The starting design is a 78-residue minibinder that lays its fourth strand alongside a strand of the target and rests its first helix on a neighboring hydrophobic patch. The target is the tRNA-intron lyase of a Candidatus Pacearchaeota archaeon, possibly just one domain of it.

Target: MFKAYLRGGDVFSSEPQAFTLNEKSYFGEKKSGRVYFSSFESLYLVKRGKMEIVRIKKGVTYEELLSIFRRKDKDFELKFAVYEDLRSRGYVVKSALKFGADFRVYEKGAKVSKAHSRWLVFVTSEGERLKWQEFVARNRVAHSTKKKLLIAIVDEEREVSYFEVSWLRP

Starting design: MEFSLADLLRAITKRPAEDLDDDDKRTYTDEDDDSRLEVTINRVRRLDDGTLTVDLDLTIYDGDEVYEFRFVIKPPLR

The predicted pose of the binder on its target:
């Protein structure tokens, strides 16, 4: 277990174990002698007992951390269920903000430094209704970036079903 | 035009695959203002592990314009 610091909405560490996680399992991003972790990465690593987060000389519990992240993203828990499931299956999962998607995901065994992600992930709940124009727009983004769209549907028990969507008529 | 993707997939998976062969058409229609949506299921295939793949066409009528898309929806990640 290594320590990370929550400051100004960022979670980061300079400990050797943080760099090992980045290099071997592709957690976080290296920046200025530190590894910065996303909210999803942070909560996952805390839940797995690999990271302890400190804020202003005080440890932050898992539940406090979840509360912090949930305030900034009303869909955080839904997205985290998908993040956790994909990581538990051995996939590397990264932010897809520049694509307007929830996550980008690499094939198993991909060397992330040398490969492009395979999927753009959009998270939805079982009871959520989607606009078909939005569904089409998301497929267009995946197609234009040579990725597949992966719809992740989370049920009431937090179980995740995945549906890969390929657009065959550009 | 709002649809539940989960309900669509659930409705498809409840029917035998042979009933959804080339002649089956399902229309999800919403006619707000100038638009209409049509979904046609072209083919449903059952893989060896019992999961389904769905090949479908989506047509959007928006005024005088028609947008056509063809998609394959595949079984969950392993």

Binder R70, V72 and K74 make backbone hydrogen bonds with target L168, S166 and E164. The binder's N-terminal residues gather around target W132, while its L77 reaches target Y91, W119 and L150. All structures and binding outcomes here are computed predictions, with no measurements behind them.

Each step applies swaps to the binder and is compared with the working design, the best one so far.

## Step 1: L37V and R70M

Binder L37 touches target W132, and binder R70 lies against L168 and the similarly charged R169. What do L37V and R70M do?

Prediction: Little changes, and neither swap is kept. V37 and M70 still meet target W132 and L168. The charge repulsion goes, but so does binder E68's salt bridge to R169, perhaps cancelling any benefit.

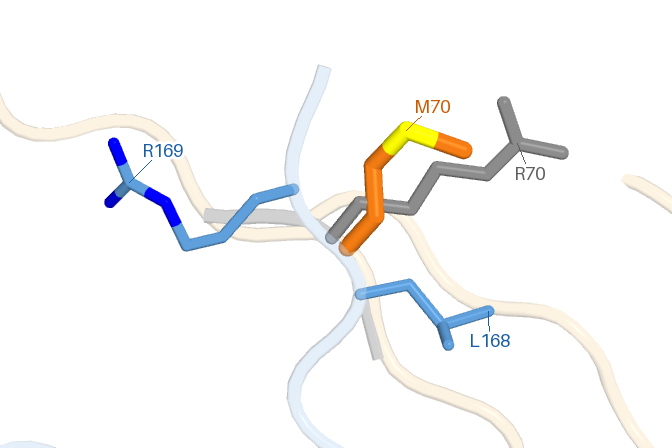
R70M beside target L168 and R169, with the old side chain gray, the new one orange and target residues blue. Dashes in these pictures mark polar contacts in a single prediction; only those that persist from model to model count as bonds in the text.

## Step 2: F3Y and F69I

Binder F3 meets target L130 and W132, while binder F69 covers V136, R140 and W167. How do F3Y and F69I fare?

Prediction: The predicted effect is negative, and the swaps are dropped. No reliable pose emerges. An added hydroxyl at 3 or a missing ring at 69 could disturb packing.

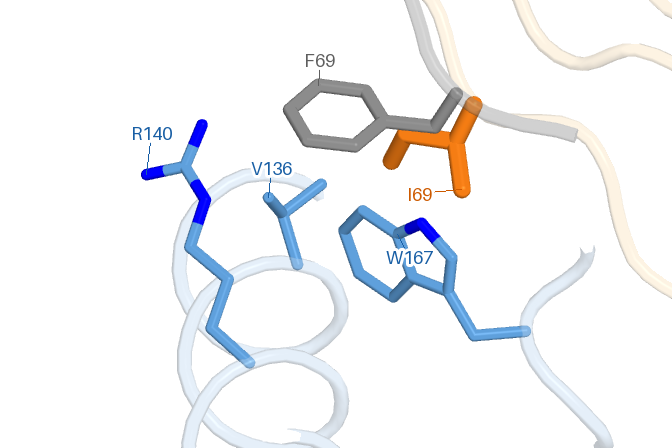
F69I with target V136, R140 and W167.

## Step 3: F69Y, I73L and K74Q

Binder F69 covers target V136, R140 and W167. Farther along, binder I73 touches F163, and K74 forms a salt bridge with E164. What follows from F69Y, I73L and K74Q?

Prediction: The result is about even, so the working design stands. Y69 keeps much of the packing and hydrogen-bonds to target R140, L73 moves to V165, and Q74 retains the backbone bond to E164. The salt bridge there seems dispensable.

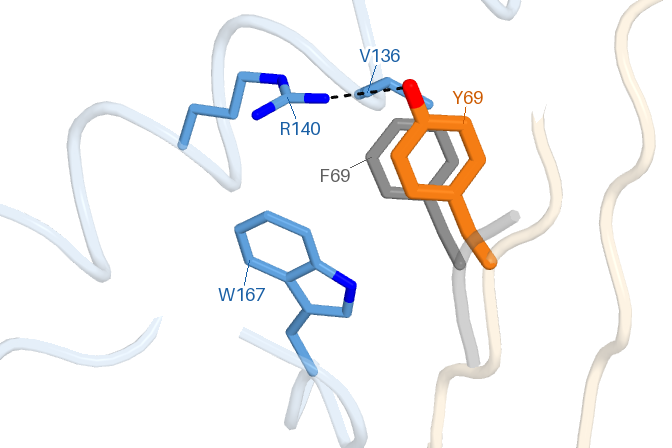
F69Y with target V136, R140 and W167.

## Step 4: V39M and F71Q

Binder V39 touches target W132, and binder F71 sits among F135, N139 and V165. What happens with V39M and F71Q?

Prediction: The modelled interface deteriorates, and both are discarded. The binder cannot be placed with confidence. Polar glutamine may suit this largely hydrophobic site poorly, or methionine may crowd its neighbors.

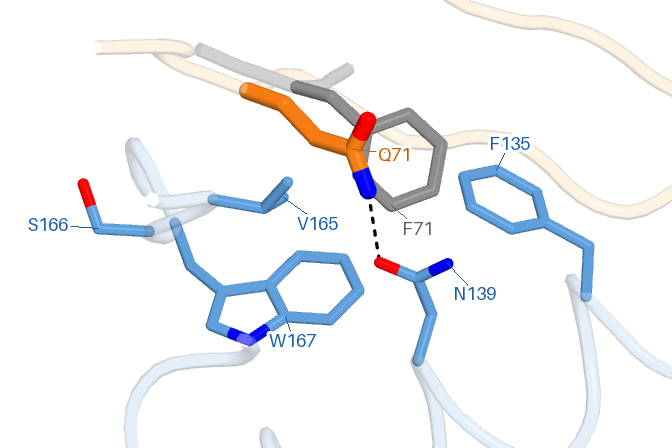
F71Q among target F135, N139, V165 and W167.

## Step 5: F3L and F69K

Binder F3 rests on target W132, and binder F69 on V136, R140 and W167. Where do F3L and F69K lead?

Prediction: They bring a predicted loss and are set aside. The pose is uncertain, but both swaps remove aromatic surface, and lysine might repel target R140.

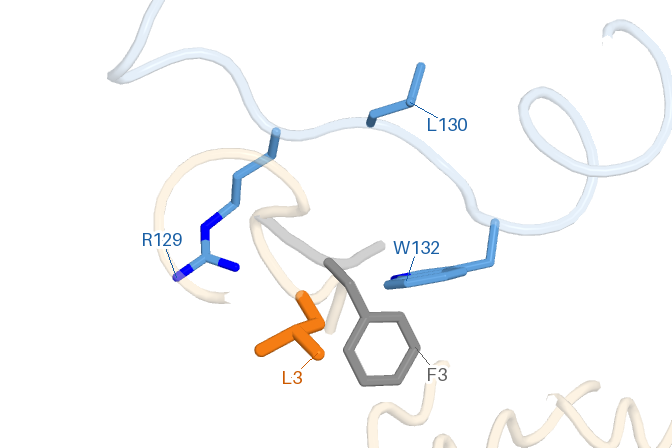
F3L near target R129, L130 and W132.

## Step 6: S4N and F69S

Binder S4 grazes target E126, E128 and R129, while binder F69 still covers V136, R140 and W167. What comes of S4N with F69S?

Prediction: The predicted effect is negative, leaving the working design unchanged. There is no dependable pose to inspect, though serine is plausibly too small and polar to replace the ring.

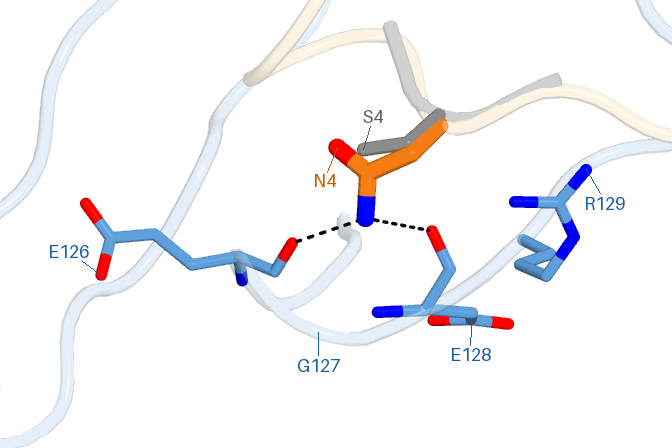
S4N beside target E126, G127, E128 and R129.

## Step 7: S4N, P75E and L77F

Binder S4 skims the target's E126 loop, and binder P75 brushes Y162. Binder L77 touches Y91, W119 and L150, with a backbone hydrogen bond to R89. How do S4N, P75E and L77F fare?

Prediction: A large predicted gain makes this the working design. F77 contacts target L86, R89, Y91, W119 and Y162, N4 hydrogen-bonds to the backbone of target E126, and E75 stays peripheral. Fuller packing in an aromatic pocket is a likely contributor, though no swap is isolated. Since S4N is accepted here, F69S looks the likelier cause of step 6's loss.

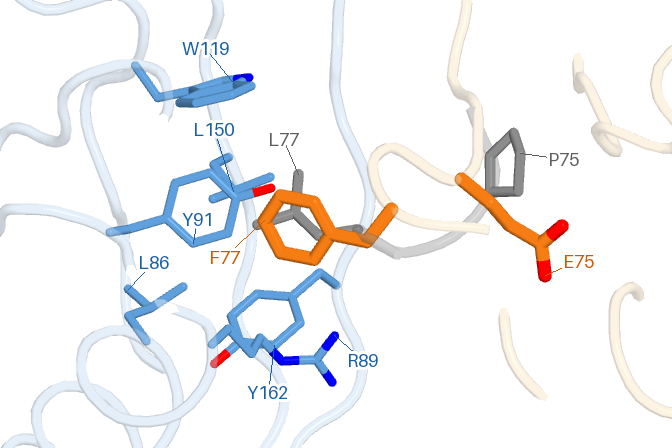
L77F and P75E with target L86, R89, Y91, W119, L150 and Y162.

## Step 8: L9E and P76R

Binder L9 touches target F163, and binder P76 meets L150, Y162 and F163. What do L9E and P76R bring?

Prediction: This is a predicted loss, and neither stays. R76 gains a salt bridge to target E164 and a backbone bond to Y162, but E9 has no lasting contact. Putting charge on the helix's hydrophobic face may outweigh the new bonds.

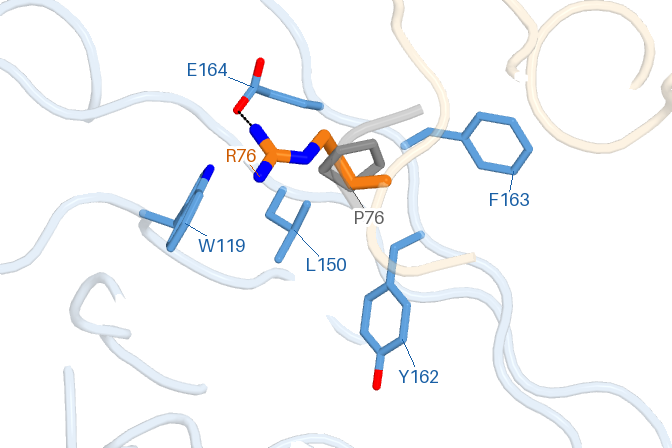
P76R near target L150, Y162, F163 and E164.

## Step 9: N4L and F77L

Binder N4 bonds to the backbone of target E126, and binder F77 occupies the pocket around Y91 and W119. What is the effect of N4L and F77L?

Prediction: The modelled interface deteriorates sharply, so N4 and F77 remain. L4 touches target G127 and R129 without the hydrogen bond, while L77 gives up L86, R89 and W119. E75 is still present, suggesting that step 7's gain depends on N4, F77 or both.

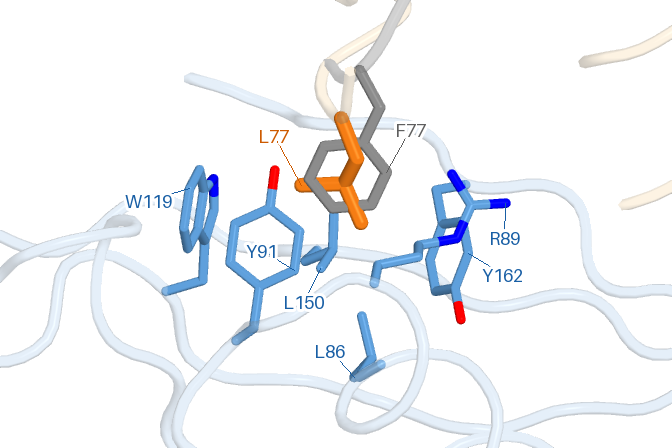
F77L among target L86, R89, Y91, W119, L150 and Y162.

## Step 10: E2D and F3R

Binder E2 forms a salt bridge with target R129. Binder F3 pairs with the L130 backbone and packs against L130, W132 and F135. How does the design respond to E2D and F3R?

Prediction: The predicted effect is strongly negative, and both are dropped. Neither new residue holds a steady contact. Arginine probably fits the hydrophobic patch badly, and aspartate's shorter reach may add to the cost.

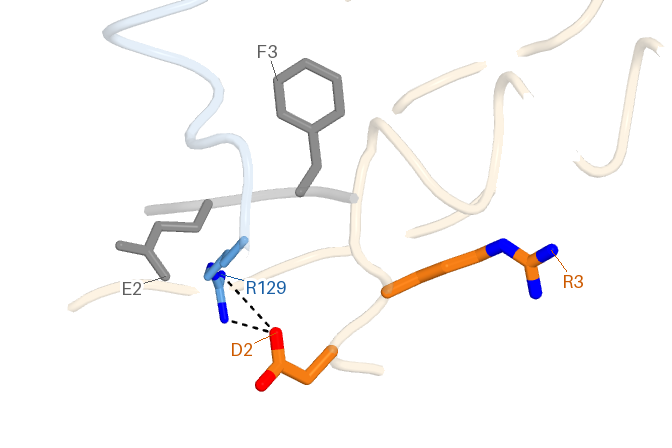
F3R and E2D near target R129, with the old binder laid onto the new pose.

## Step 11: E2D and R70F

Binder E2 lies along target R129, L130 and K131, while binder R70 makes only its backbone bond to L168. What about E2D with R70F?

Prediction: A predicted loss leaves the working design as it is. D2 keeps a backbone hydrogen bond to target R129 but loses the salt bridge and packing. F70 adds contact with target L168, R169 and P170, which either fails to compensate or carries its own cost.

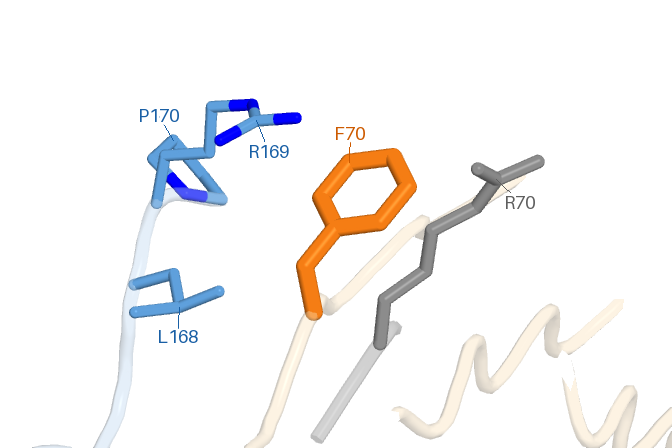
R70F beside target L168, R169 and P170.

## Step 12: L9F, F71I and K74Y

Binder L9 touches target F163, binder F71 meets F135, N139, V165 and W167, and binder K74 pairs with E164. What results from L9F, F71I and K74Y?

Prediction: The effect is roughly neutral, and none is adopted. The pose shifts, with F9 on target F163, I71 on F163 and V165, and Y74 hardly engaged. A smaller hydrophobic residue at 71 seems tolerable, perhaps because the binder resettles.

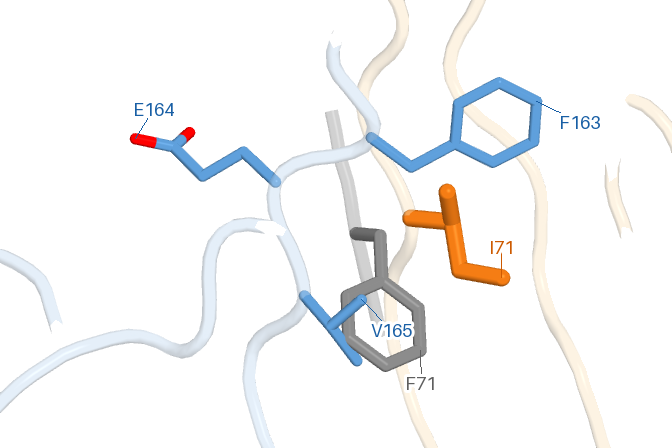
F71I with target F163, E164 and V165, the old binder superimposed on the new pose.

## Step 13: S35Q and P76V

Binder S35 has no lasting target contact, and binder P76 touches target L150, Y162 and F163. Where do S35Q and P76V lead?

Prediction: The modelled interface improves, and both join the working design. V76 touches target Y162 and E164 and makes a backbone bond to Y162, while Q35 brushes W132 and Q133. Unlike proline, valine has a backbone NH, which may help extend the strand pairing. R76 also bonds to Y162 in step 8, so that bond alone guarantees nothing.

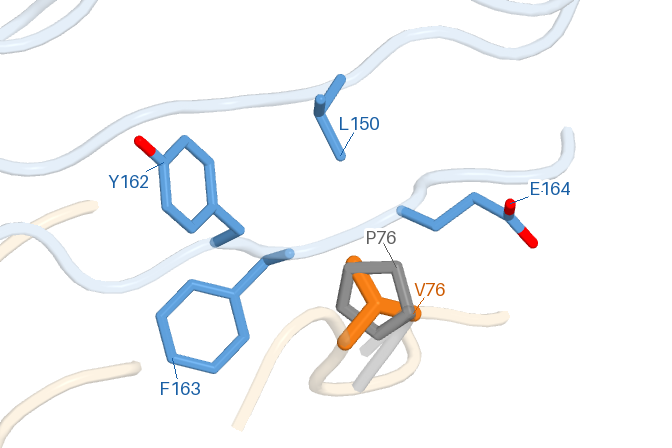
P76V with target L150, Y162, F163 and E164.

## Step 14: F69D and K74E

Binder F69 now touches target W132, V136 and W167, and binder K74 pairs with the E164 backbone. What do F69D and K74E do?

Prediction: The predicted effect is negative, and neither is kept. D69 touches target V136 and hydrogen-bonds to W167 but no longer packs against either tryptophan. E74 keeps its backbone bond while placing negative charge beside target E164. Lost packing and repulsion could both contribute.

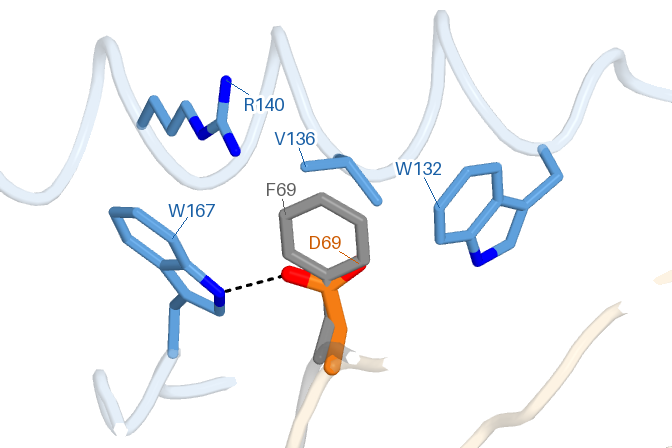
F69D among target W132, V136, R140 and W167.

## Step 15: F69E, V72L and V76F

Binder F69 lies against target W132, V136 and W167, binder V72 meets S166 and L168, and binder V76 meets Y162 and E164. How do F69E, V72L and V76F fare?

Prediction: A large predicted loss rules out the set. E69 bonds to target R140 and W167, L72 keeps the same contacts, and F76 reaches W119 and L150. Elsewhere, binder R10 loses its salt bridge to target D155. Removing the ring at 69 is again suspect, though bulk at 76 may also matter.

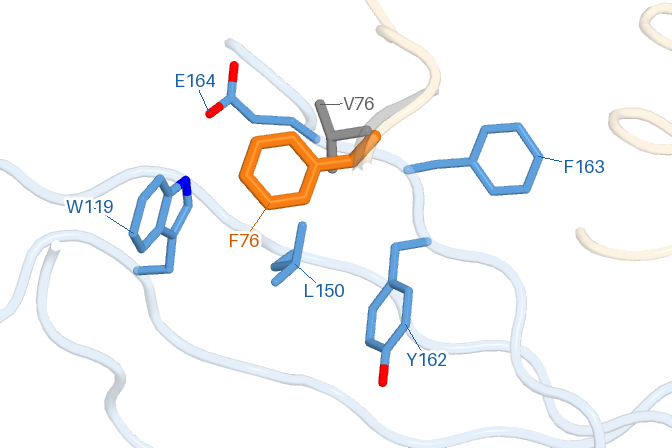
V76F near target W119, L150, Y162 and E164.

## Step 16: A6V and D30E

Binder A6 touches target I153, and binder D30 forms a salt bridge with R129. What follows from A6V and D30E?

Prediction: The predicted effect is positive, and both are carried forward. V6 spans target L130 and I153, E30 preserves the salt bridge, and binder Q35 now hydrogen-bonds to target W132. Valine may fill spare room beneath the helix, though glutamate's longer reach could also help.

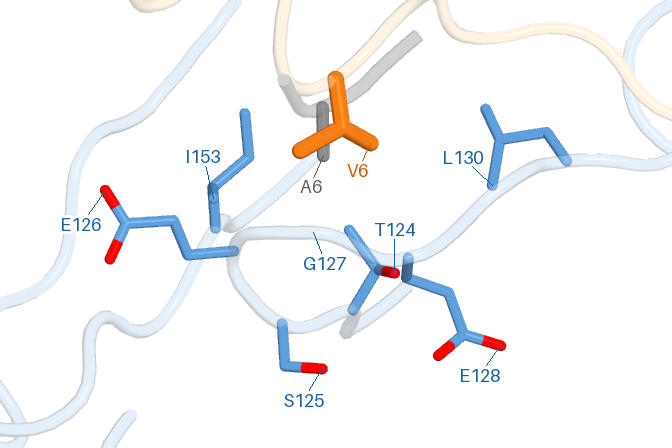
A6V with target E126, G127, L130 and I153.

## Step 17: L9F and R70Y

Binder L9 rests on target F163, and binder R70 pairs with the L168 backbone. What happens with L9F and R70Y?

Prediction: The modelled interface deteriorates greatly, and the swaps are discarded. F9 adds target I153 and Y70 adds R169, but binder F3 and V6 lose their packing against target L130. The contacts do not clearly explain so large a loss. L9F is tolerated in step 12, which points to R70Y or the changed surroundings.

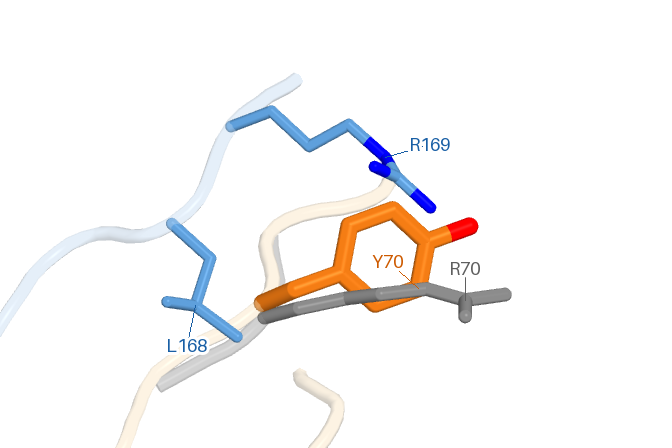
R70Y beside target L168 and R169.

## What the target favors

The best design overall comes from step 16. It carries S4N, A6V, D30E, S35Q, P75E, P76V and L77F, with a confidently modelled interface and a large predicted gain over the start.

Final design: MEFNLVDLLRAITKRPAEDLDDDDKRTYTEEDDDQRLEVTINRVRRLDDGTLTVDLDLTIYDGDEVYEFRFVIKEVFR

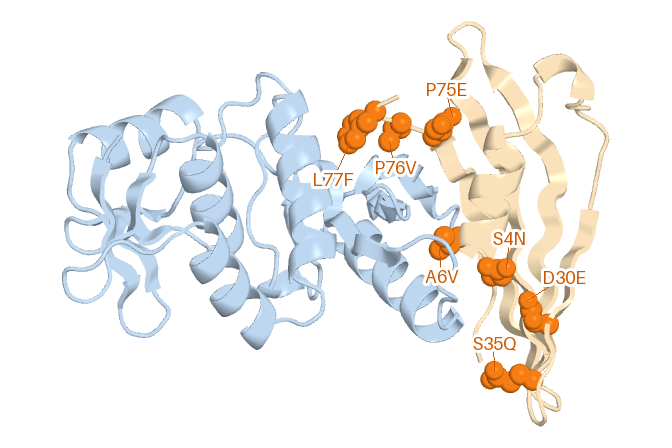
The final complex, with the target pale blue, the binder pale orange and side chains that differ from the start as orange spheres.

The predictions favor a binder strand whose positions 70, 72, 74 and 76 pair with the backbone of target L168, S166, E164 and Y162. Side-chain preferences are inferred from grouped swaps, but they point to aromatic anchors: binder F3 against target L130, W132 and F135, phenylalanine or tyrosine at 69 against V136 and W167, and binder F77 in the pocket around Y91 and W119.

Between these anchors, the favored designs keep binder positions 5, 9, 71 and 73 hydrophobic and use compact valines at 6 and 76. At the rim they carry asparagine at 4, glutamine at 35, glutamates at 2 and 30 facing target R129, and arginine at 10 facing target E126 and D155.

The predictions disfavor combinations that remove the ring at binder position 3, 69 or 77, put charge at 9 or glutamine at 71, shorten E2, or add an aromatic ring at 70 or 76. In these models, a new salt bridge does not rescue a design that gives up its hydrophobic packing.